Designing a minibinder against a NifU family FeS assembly protein

A surface that mixes hydrophobic side chains with many acidic ones poses a chemical problem. Covering the hydrophobic groups releases water and favors association, but burying a carboxylate without a partner is costly. Such a site lies on the NifU family SUF system FeS assembly protein from Actinomycetes, where a helix near the N terminus presents leucine, isoleucine and tyrosine amid glutamates and aspartates.

The target sequence is: MGELDELYQQIILDAARERHGEGSLAAPEGESYQVNTLCGDKVNMQVALSEDGERLEHLAWQGDGCSISQASISIMNDLLAGQSVDRLSKLYEIFREMMDGRGKELPEEQADELEDAAAFVGVAKFPMRIKCALLGWMALREATDEAIAQRAKG

The starting design, a minibinder of 70 residues, is: GPTVEEYENMNKKELKKELDKILFSLGITLEDYKKMTLKQVKAKLDKKKGSEEEVLFYYFLMKYIYKRLQ

Structure prediction before any mutation:
């Protein structure tokens, strides 16, 4: 284990402590409650889209759980608040591939896109922690899908 | 240089000094850094550091320190 792995661990611990985006939206357009039944991690993810429906204008979450899940939600919120729905889809696929890779480094270009979320490469070595790292991403995708569906009705 | 634990325990003044040292070694200013893309920062590090792991360490270290200074 090198200094890089130690720095990744510190990035994760700080994000879990800082809880970026924790809060609630008064008028969410999409909402998803997700639970990891193996360890009891939970998150309620809330989304409001931009006027044109193309961007994640407001994100908020409430949750509880292990440091891995809370750090992942916190970093994801920073990464995607204000970004396009297409950006969410792209980053989710990259993050998912990293988790599926079980600790293998991603191509440099893909790792760059993840920014601080790249700190989770080491978490992928532990299958039980993979679900913790993905919880918030699943919640955000589901909440975003709901918001889009609501806009399509209206 | 400082260990990761030592960086975590630094105050903003100490972190600013450390960031300035790294920037000086790269031949860039803080104002340059604020405007640089991730690829541009990594390119500067590639020229000065000996290994890919070292490049990644300093890349993320600079981001870490800068975020703490906000």
């Amino acid at each position: 284990m090198g200094e890089l792995d130690e720095l990744y661990q510190q990035i994760i611990l700080d994000a879990a402590r800082e809880r970026h985006g924790e809060g609630s939206l008064a008028a969410p357009e999409g909402e998803s409650y997700q639970v990891n039944t193996l360890c009891g991690d939970k998150v309620n993810m809330q989304v409001a889209l931009s006027e044109d429906g193309e961007r994640l204008e407001h994100l908020a979450w409430q949750g509880d759980g292990c440091s891995i899940s809370q750090a992942s939600i916190s970093i994801m919120n920073d990464l995607l608040a204000g970004q396009s729905v297409d950006r969410l889809s792209k980053l989710y696929e990259i993050f998912r591939e990293m988790m599926d890779g079980r600790g293998k480094e991603l191509p440099e270009e893909q790792a760059d896109e993840l920014e601080d979320a790249a700190a989770f490469v080491g978490v992928a070595k532990f299958p039980m922690r993979i679900k913790c790292a993905l919880l918030g991403w699943m919640a955000l995708r589901e909440a975003t899908d709901e918001a889009i569906a609501q806009r399509a009705k209206g | 240089g400082p260990t990761v634990e030592e960086y975590e325990n630094m105050n903003k003044k100490e972190l600013k000094k450390e960031l300035d040292k790294i920037l000086f070694s790269l031949g860039i200013t803080l104002e340059d850094y604020k405007k640089m893309t991730l690829k541009q920062v990594k390119a500067k590090l590639d020229k000065k550091k000996g290994s890919e792991e070292e490049v990644l360490f300093y890349y993320f270290l600079m981001k870490y320190i800068y975020k703490r200074l906000q």

No binding was measured; every structure and outcome here is a computational prediction.

At the start, binder helix 5 supplies most of the interface, laying E53, L56, F57, F60 and Y64 against the target patch formed by L4, L7, Y8 and I11. Binder helix 1 meets the same target helix through V4 and E8, while binder K42 and K67 pair with acids elsewhere on the target. Each variant carries one mutation and is compared with its parent, the best design up to that point.

With F57Y installed in helix 5, the design is predicted to be a far superior binder. The tyrosine rests against target E3, L4 and L7, just as the phenylalanine does, so the local contacts do not explain so large a gain. Further along the helix, binder K63 gains a salt bridge to target D116, and binder K67 moves from D116 to target E18. A small adjustment in how the helix sits may contribute. This variant becomes the parent.

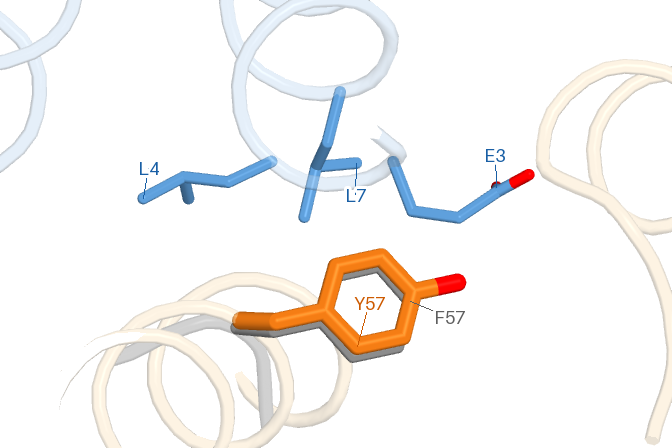
F57Y beside target E3, L4 and L7, with the old side chain in gray, the new one in orange and target residues in blue. Each close-up shows one of several predicted models, with close polar atoms joined by dashes; the discussion ignores those that don't recur across predictions.

For the S51N variant, the predicted affinity holds about steady. Binder position 51 lies in the loop before helix 5, and neither serine nor asparagine makes a lasting contact with the target. Exchanging small polar side chains away from the interface appears to matter little here, and the parent keeps its serine.

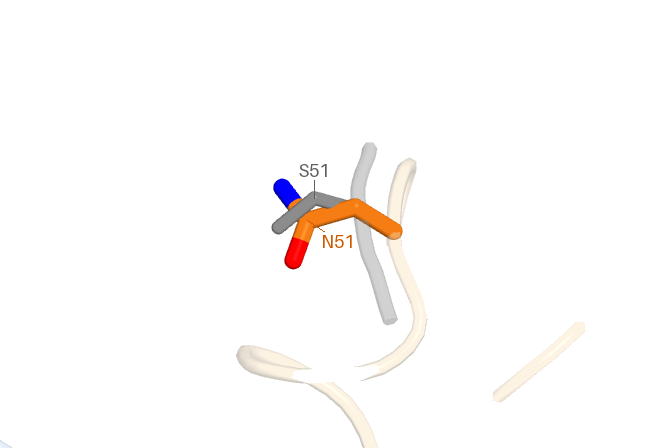
S51N, with no target residue near enough to be drawn.

Introducing F60H into helix 5 decreases the binder's predicted affinity. The phenylalanine lies against target Y8, I11 and E115, spanning the hydrophobic helix and a neighboring loop, whereas histidine retains only Y8. Its ring is smaller and more polar, so it probably covers less of the patch and pays more to shed its water. The mutation is dropped.

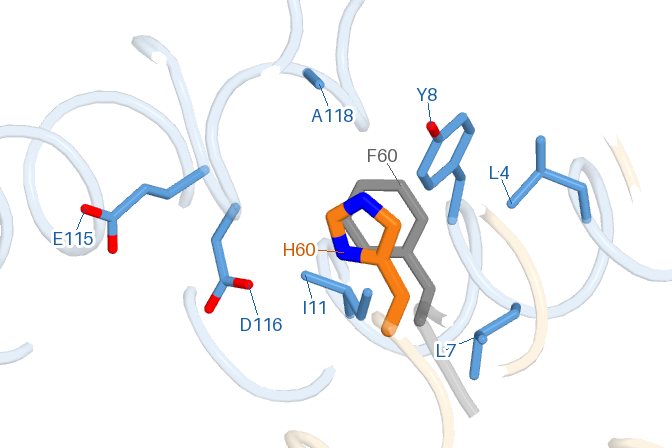
F60H among target L4, L7, Y8, I11, E115, D116 and A118.

Relative to the parent, T3H greatly reduces predicted binding. Binder T3, in the loop leading into helix 1, only grazes target E3, yet with histidine there the binder has no reliable placement on the target. So light a contact does not account for the loss. Threonine often caps the start of a helix, and such a role is one possible explanation. T3 stays.

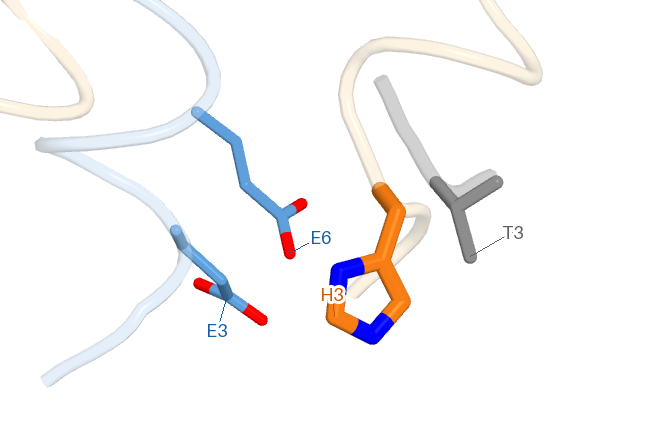
T3H near target E3 and E6.

With K49Y in place, the design is expected to be a far inferior binder. Neither the lysine nor the tyrosine at this binder loop position holds a steady contact with the target, but the binder's position on the target shifts. The effect seems indirect, perhaps arising because a bulky ring alters the loop between helices 4 and 5. The parent is retained.

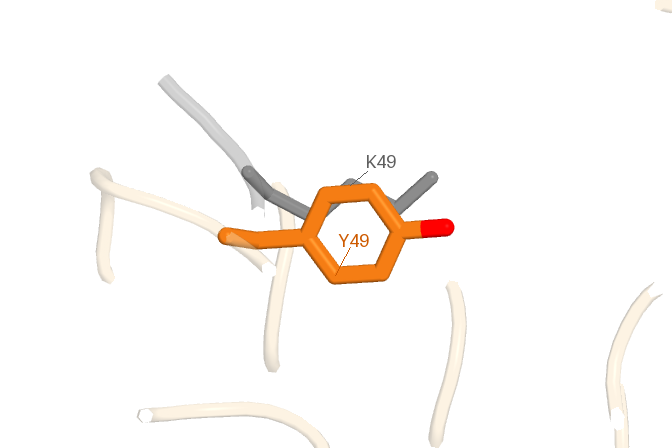
K49Y, with no target residue close enough to appear.

For the F60I variant, the computed affinity declines sharply. Isoleucine touches target L7 and Y8 but gives up the phenylalanine's contacts with I11 and E115. Elsewhere, binder E53 and Y57 lose target L4, and binder L38 loses target D112, although binder K67 gains a salt bridge to target D116. Hydrophobicity alone seems insufficient, since a short, branched side chain lacks the reach and flat face of a ring. F60 remains.

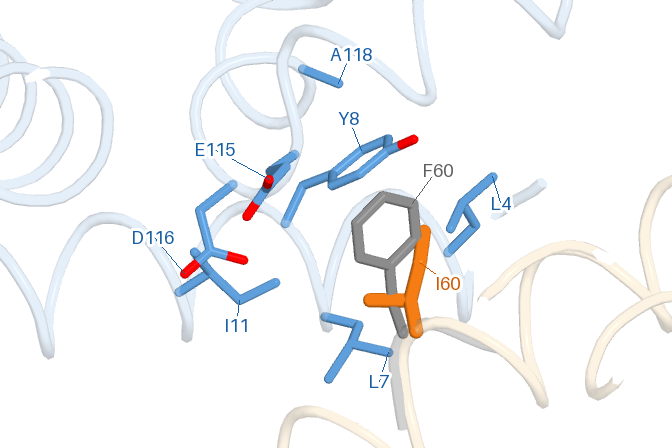
F60I with target L4, L7, Y8, I11, E115, D116 and A118.

Introducing F60Y greatly decreases the modelled affinity. Tyrosine keeps target Y8 and I11, and replaces the packing against target E115 with a hydrogen bond to that residue's backbone. Binder K67 also switches from target E18 to D116. A new hydrogen bond need not be a net gain, because the hydroxyl must give up bonds to water and may crowd a space that suits the bare ring. The variant is set aside.

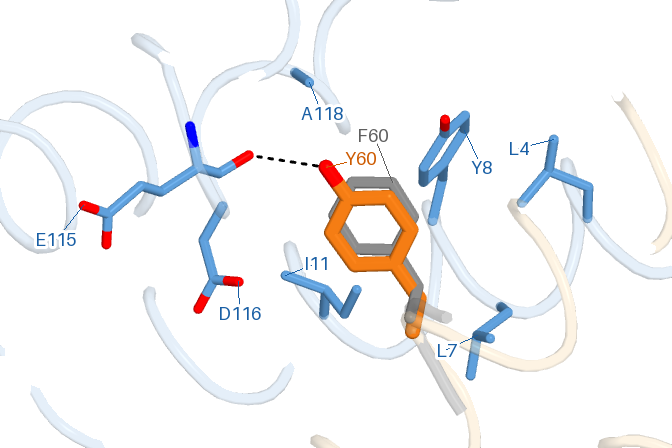
F60Y amid target L4, L7, Y8, I11, E115, D116 and A118.

The predicted effect of Y57I is a large reduction in binding. In the parent, the tyrosine covers target E3, L4 and L7. The isoleucine variant yields no trustworthy arrangement of the complex, so its contacts cannot be described. A broad aromatic face may be needed to seat helix 5 across these target residues, and the parent keeps Y57.

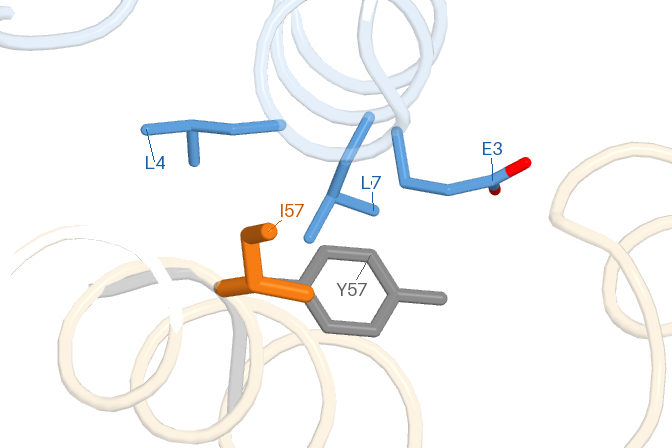
Y57I, with the variant laid onto the parent's pose, beside target E3, L4 and L7.

Carrying L61F, the design is predicted to be a much poorer binder. Binder L61, on helix 5, only brushes target L7, and with phenylalanine there the docking becomes uncertain. A light contact does not necessarily mean there is room to fill. The larger, stiffer ring might disturb the binder's own packing, though the contacts cannot establish this. Leucine is retained.

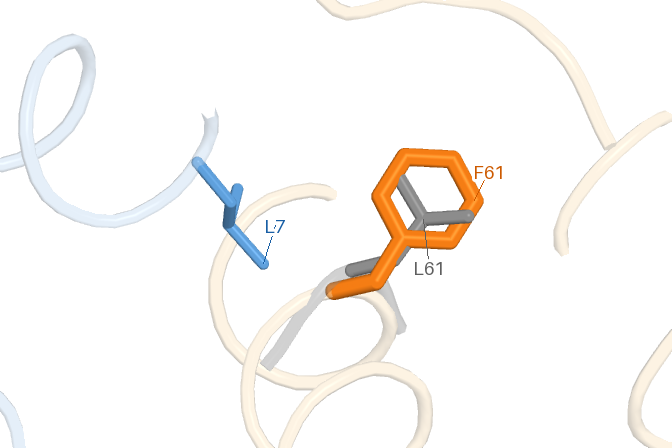
L61F next to target L7.

For the F60S variant, the predicted affinity falls steeply. The parent's ring fits against target Y8, I11 and E115, while the serine variant cannot be placed with confidence. Serine is small and polar, and probably leaves that surface uncovered. This agrees with histidine and isoleucine, each of which preserves only part of the ring's packing. The parent stands.

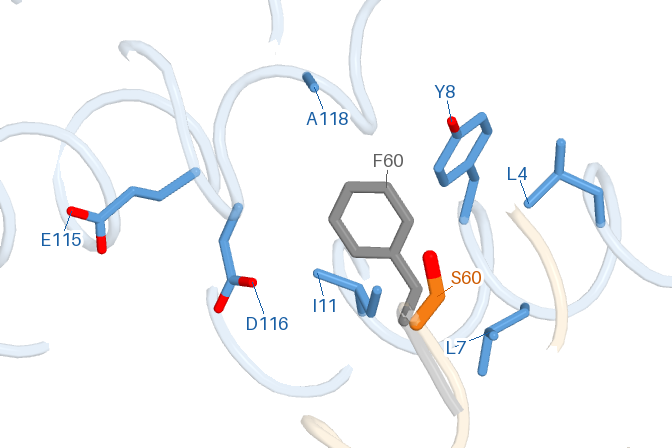
F60S, superimposed on the parent's pose, with target L4, L7, Y8, I11, E115, D116 and A118.

Introducing E8A into helix 1 increases the binder's predicted affinity. The glutamate lies against target Q10 and hydrogen bonds to it, but also brings its negative charge close to target D14. Alanine keeps the packing on Q10 with neither the bond nor the charge. Meanwhile, binder Y64 regains a hydrogen bond to target D14 seen in the starting design, and binder K67 trades target E18 for D116. Relief of repulsion plausibly outweighs the lost bond to Q10. The new parent carries F57Y and E8A.

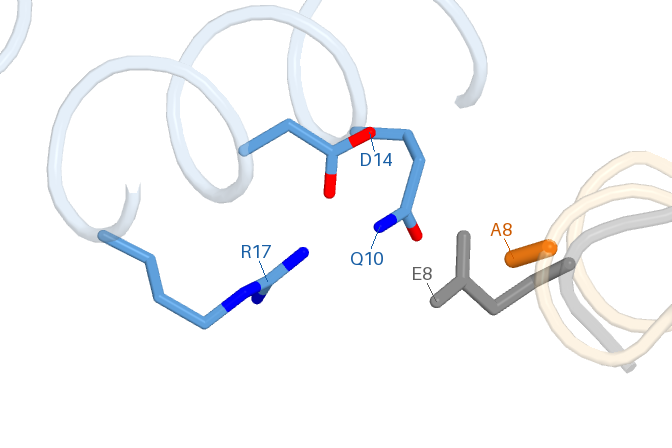
E8A facing target Q10, D14 and R17.

Relative to this new parent, Y57I greatly reduces computed binding. This time the complex can be interpreted: isoleucine touches target E3 and L4 but misses L7, which the tyrosine reaches. Large losses in both backgrounds support the inference that binder position 57 needs the span of a ring. The mutation is not carried forward.

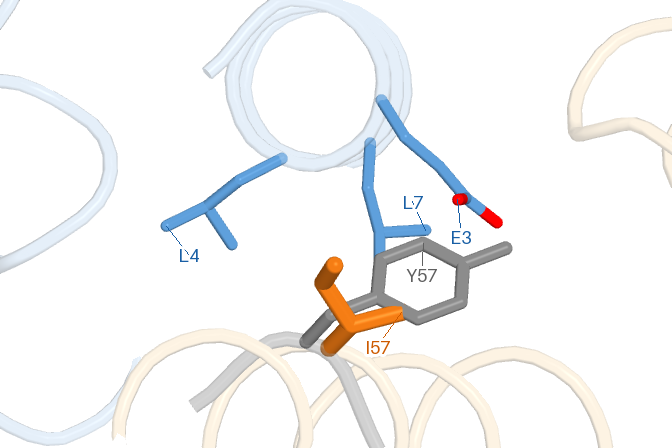
Y57I alongside target E3, L4 and L7.

With K67E installed near the end of helix 5, the design is predicted to be an inferior binder. The lysine forms a salt bridge with target D116, whereas glutamate puts a negative charge beside that same acid. Binder F60 also loses its contact with target I11. Turning attraction into repulsion probably loosens this end of the helix, with consequences for the hydrophobic packing nearby. K67 is kept.

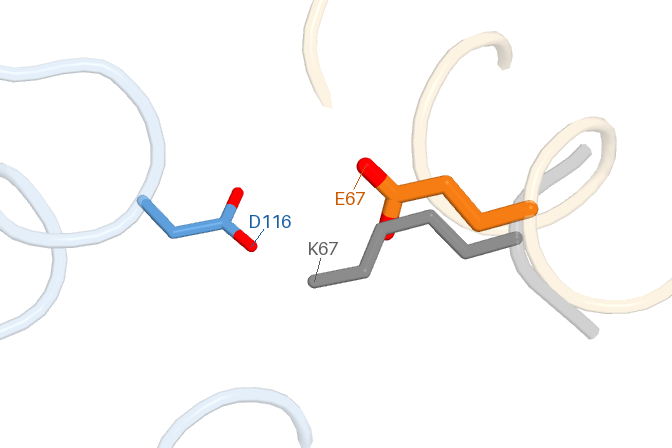
K67E near target D116.

For the K63R variant, the modelled affinity stays about the same. Binder K63, on helix 5, pairs with target E115. Arginine keeps that salt bridge, packs against E115 and also pairs with target D116. The added contacts bring no evident benefit, perhaps because lysine already supplies the positive charge that suits this acidic stretch. The parent is unchanged.

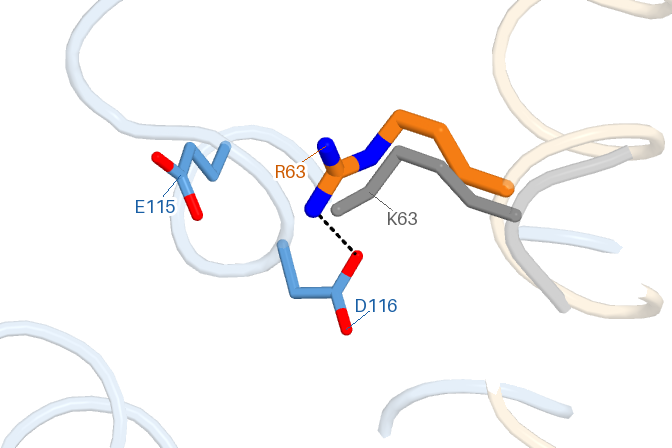
K63R beside target E115 and D116.

Introducing F60Y into the parent that carries E8A lowers its predicted affinity. Tyrosine again lies against target Y8 and I11 and loses the packing on E115, now without a backbone hydrogen bond in exchange. The penalty is milder than before but points the same way, suggesting that the hydroxyl fits poorly whether or not it finds a partner. Phenylalanine stays.

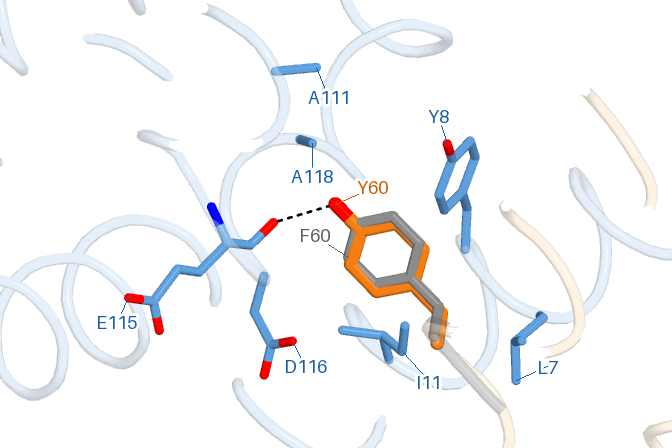
F60Y among target L7, Y8, I11, A111, E115, D116 and A118.

The predicted effect of D46R is to improve binding over the parent. The aspartate, on binder helix 4, has no stable contact with the target, while the longer arginine forms a salt bridge with target E108. The mutation both removes a negative charge near an acidic surface and supplies a positive one, and either change could contribute. D46R joins F57Y and E8A in the parent.

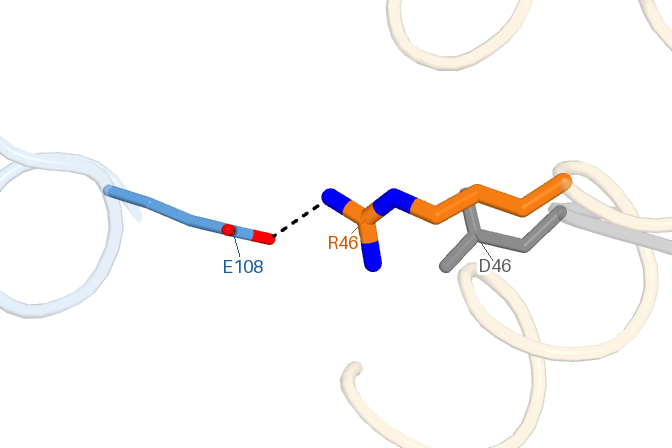
D46R with target E108.

With Y57F restoring the original ring, the design is predicted to be a roughly equivalent binder. Both side chains cover target E3, L4 and L7, although binder Y64 loses its contact with L7 in the variant. The hydroxyl thus appears dispensable here, despite the large gain from F57Y in the starting design. Its value seems to depend on the rest of the binder, in a way the contacts leave unexplained. The parent keeps tyrosine.

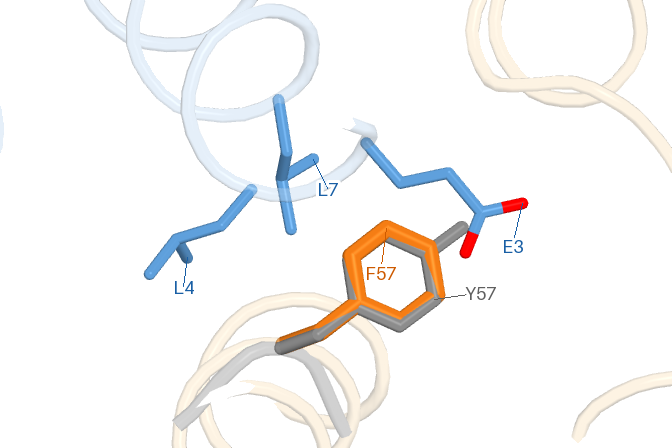
Y57F against target E3, L4 and L7.

For K63R in the parent that carries D46R, the predicted affinity holds about steady. Here the lysine already forms salt bridges with target E115 and D116, and arginine does the same, while binder F60 loses its packing on E115. The two cations look interchangeable in both backgrounds, and lysine remains.

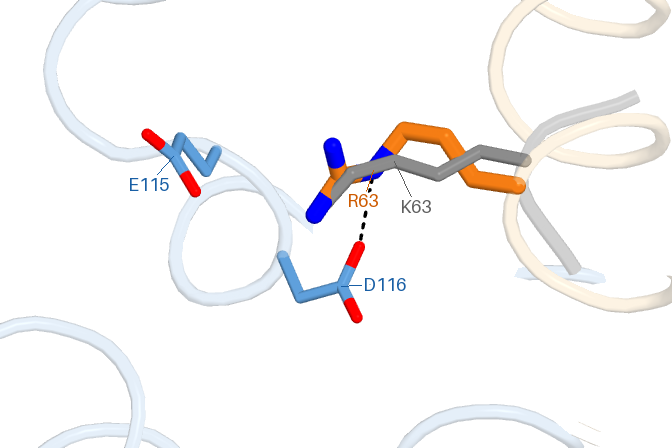
K63R near target E115 and D116.

The best design of the series combines E8A, D46R and F57Y. It is predicted to bind far better than the start, and its interface is modelled with confidence.

Its sequence is: GPTVEEYANMNKKELKKELDKILFSLGITLEDYKKMTLKQVKAKLRKKKGSEEEVLYYYFLMKYIYKRLQ

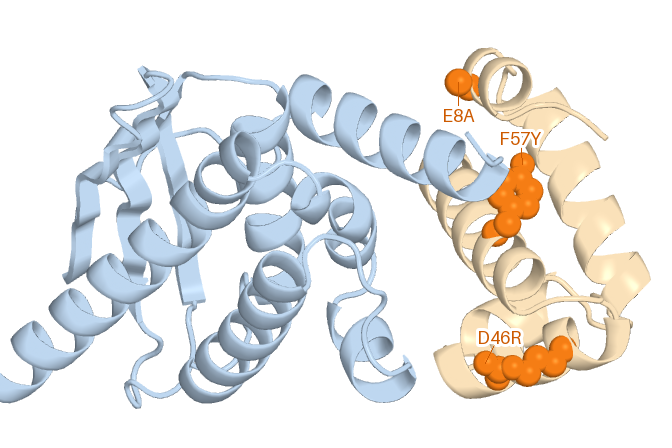
The whole final complex, with the target in pale blue, the binder in pale orange and the side chains that differ from the start as orange spheres.

Against this target, the predictions favor an aromatic core on binder helix 5. Position 60 is best served by phenylalanine, which spans target Y8, I11 and E115; histidine, isoleucine, serine and tyrosine all fare worse. Binder position 57 calls for a ring across target E3, L4 and L7, with tyrosine matching or exceeding phenylalanine depending on the background. Binder V4, L38, E53, L56 and Y64 complete the modelled packing, though no variant tests them.

Around that core, the predictions favor positive charge toward the target's acids: arginine at binder position 46 for target E108, lysine or arginine at 63 for target E115 and D116, and lysine at 67 for target D116. Binder K42, also untested, pairs with target E108 and D112. At binder position 8, small, neutral alanine is preferred to glutamate near target D14. The changes to avoid are acids facing the target's acids, smaller or branched replacements for the core rings, and bulky rings at binder positions 3, 49 and 61, where predicted binding falls greatly even though the original residues have little or no contact with the target.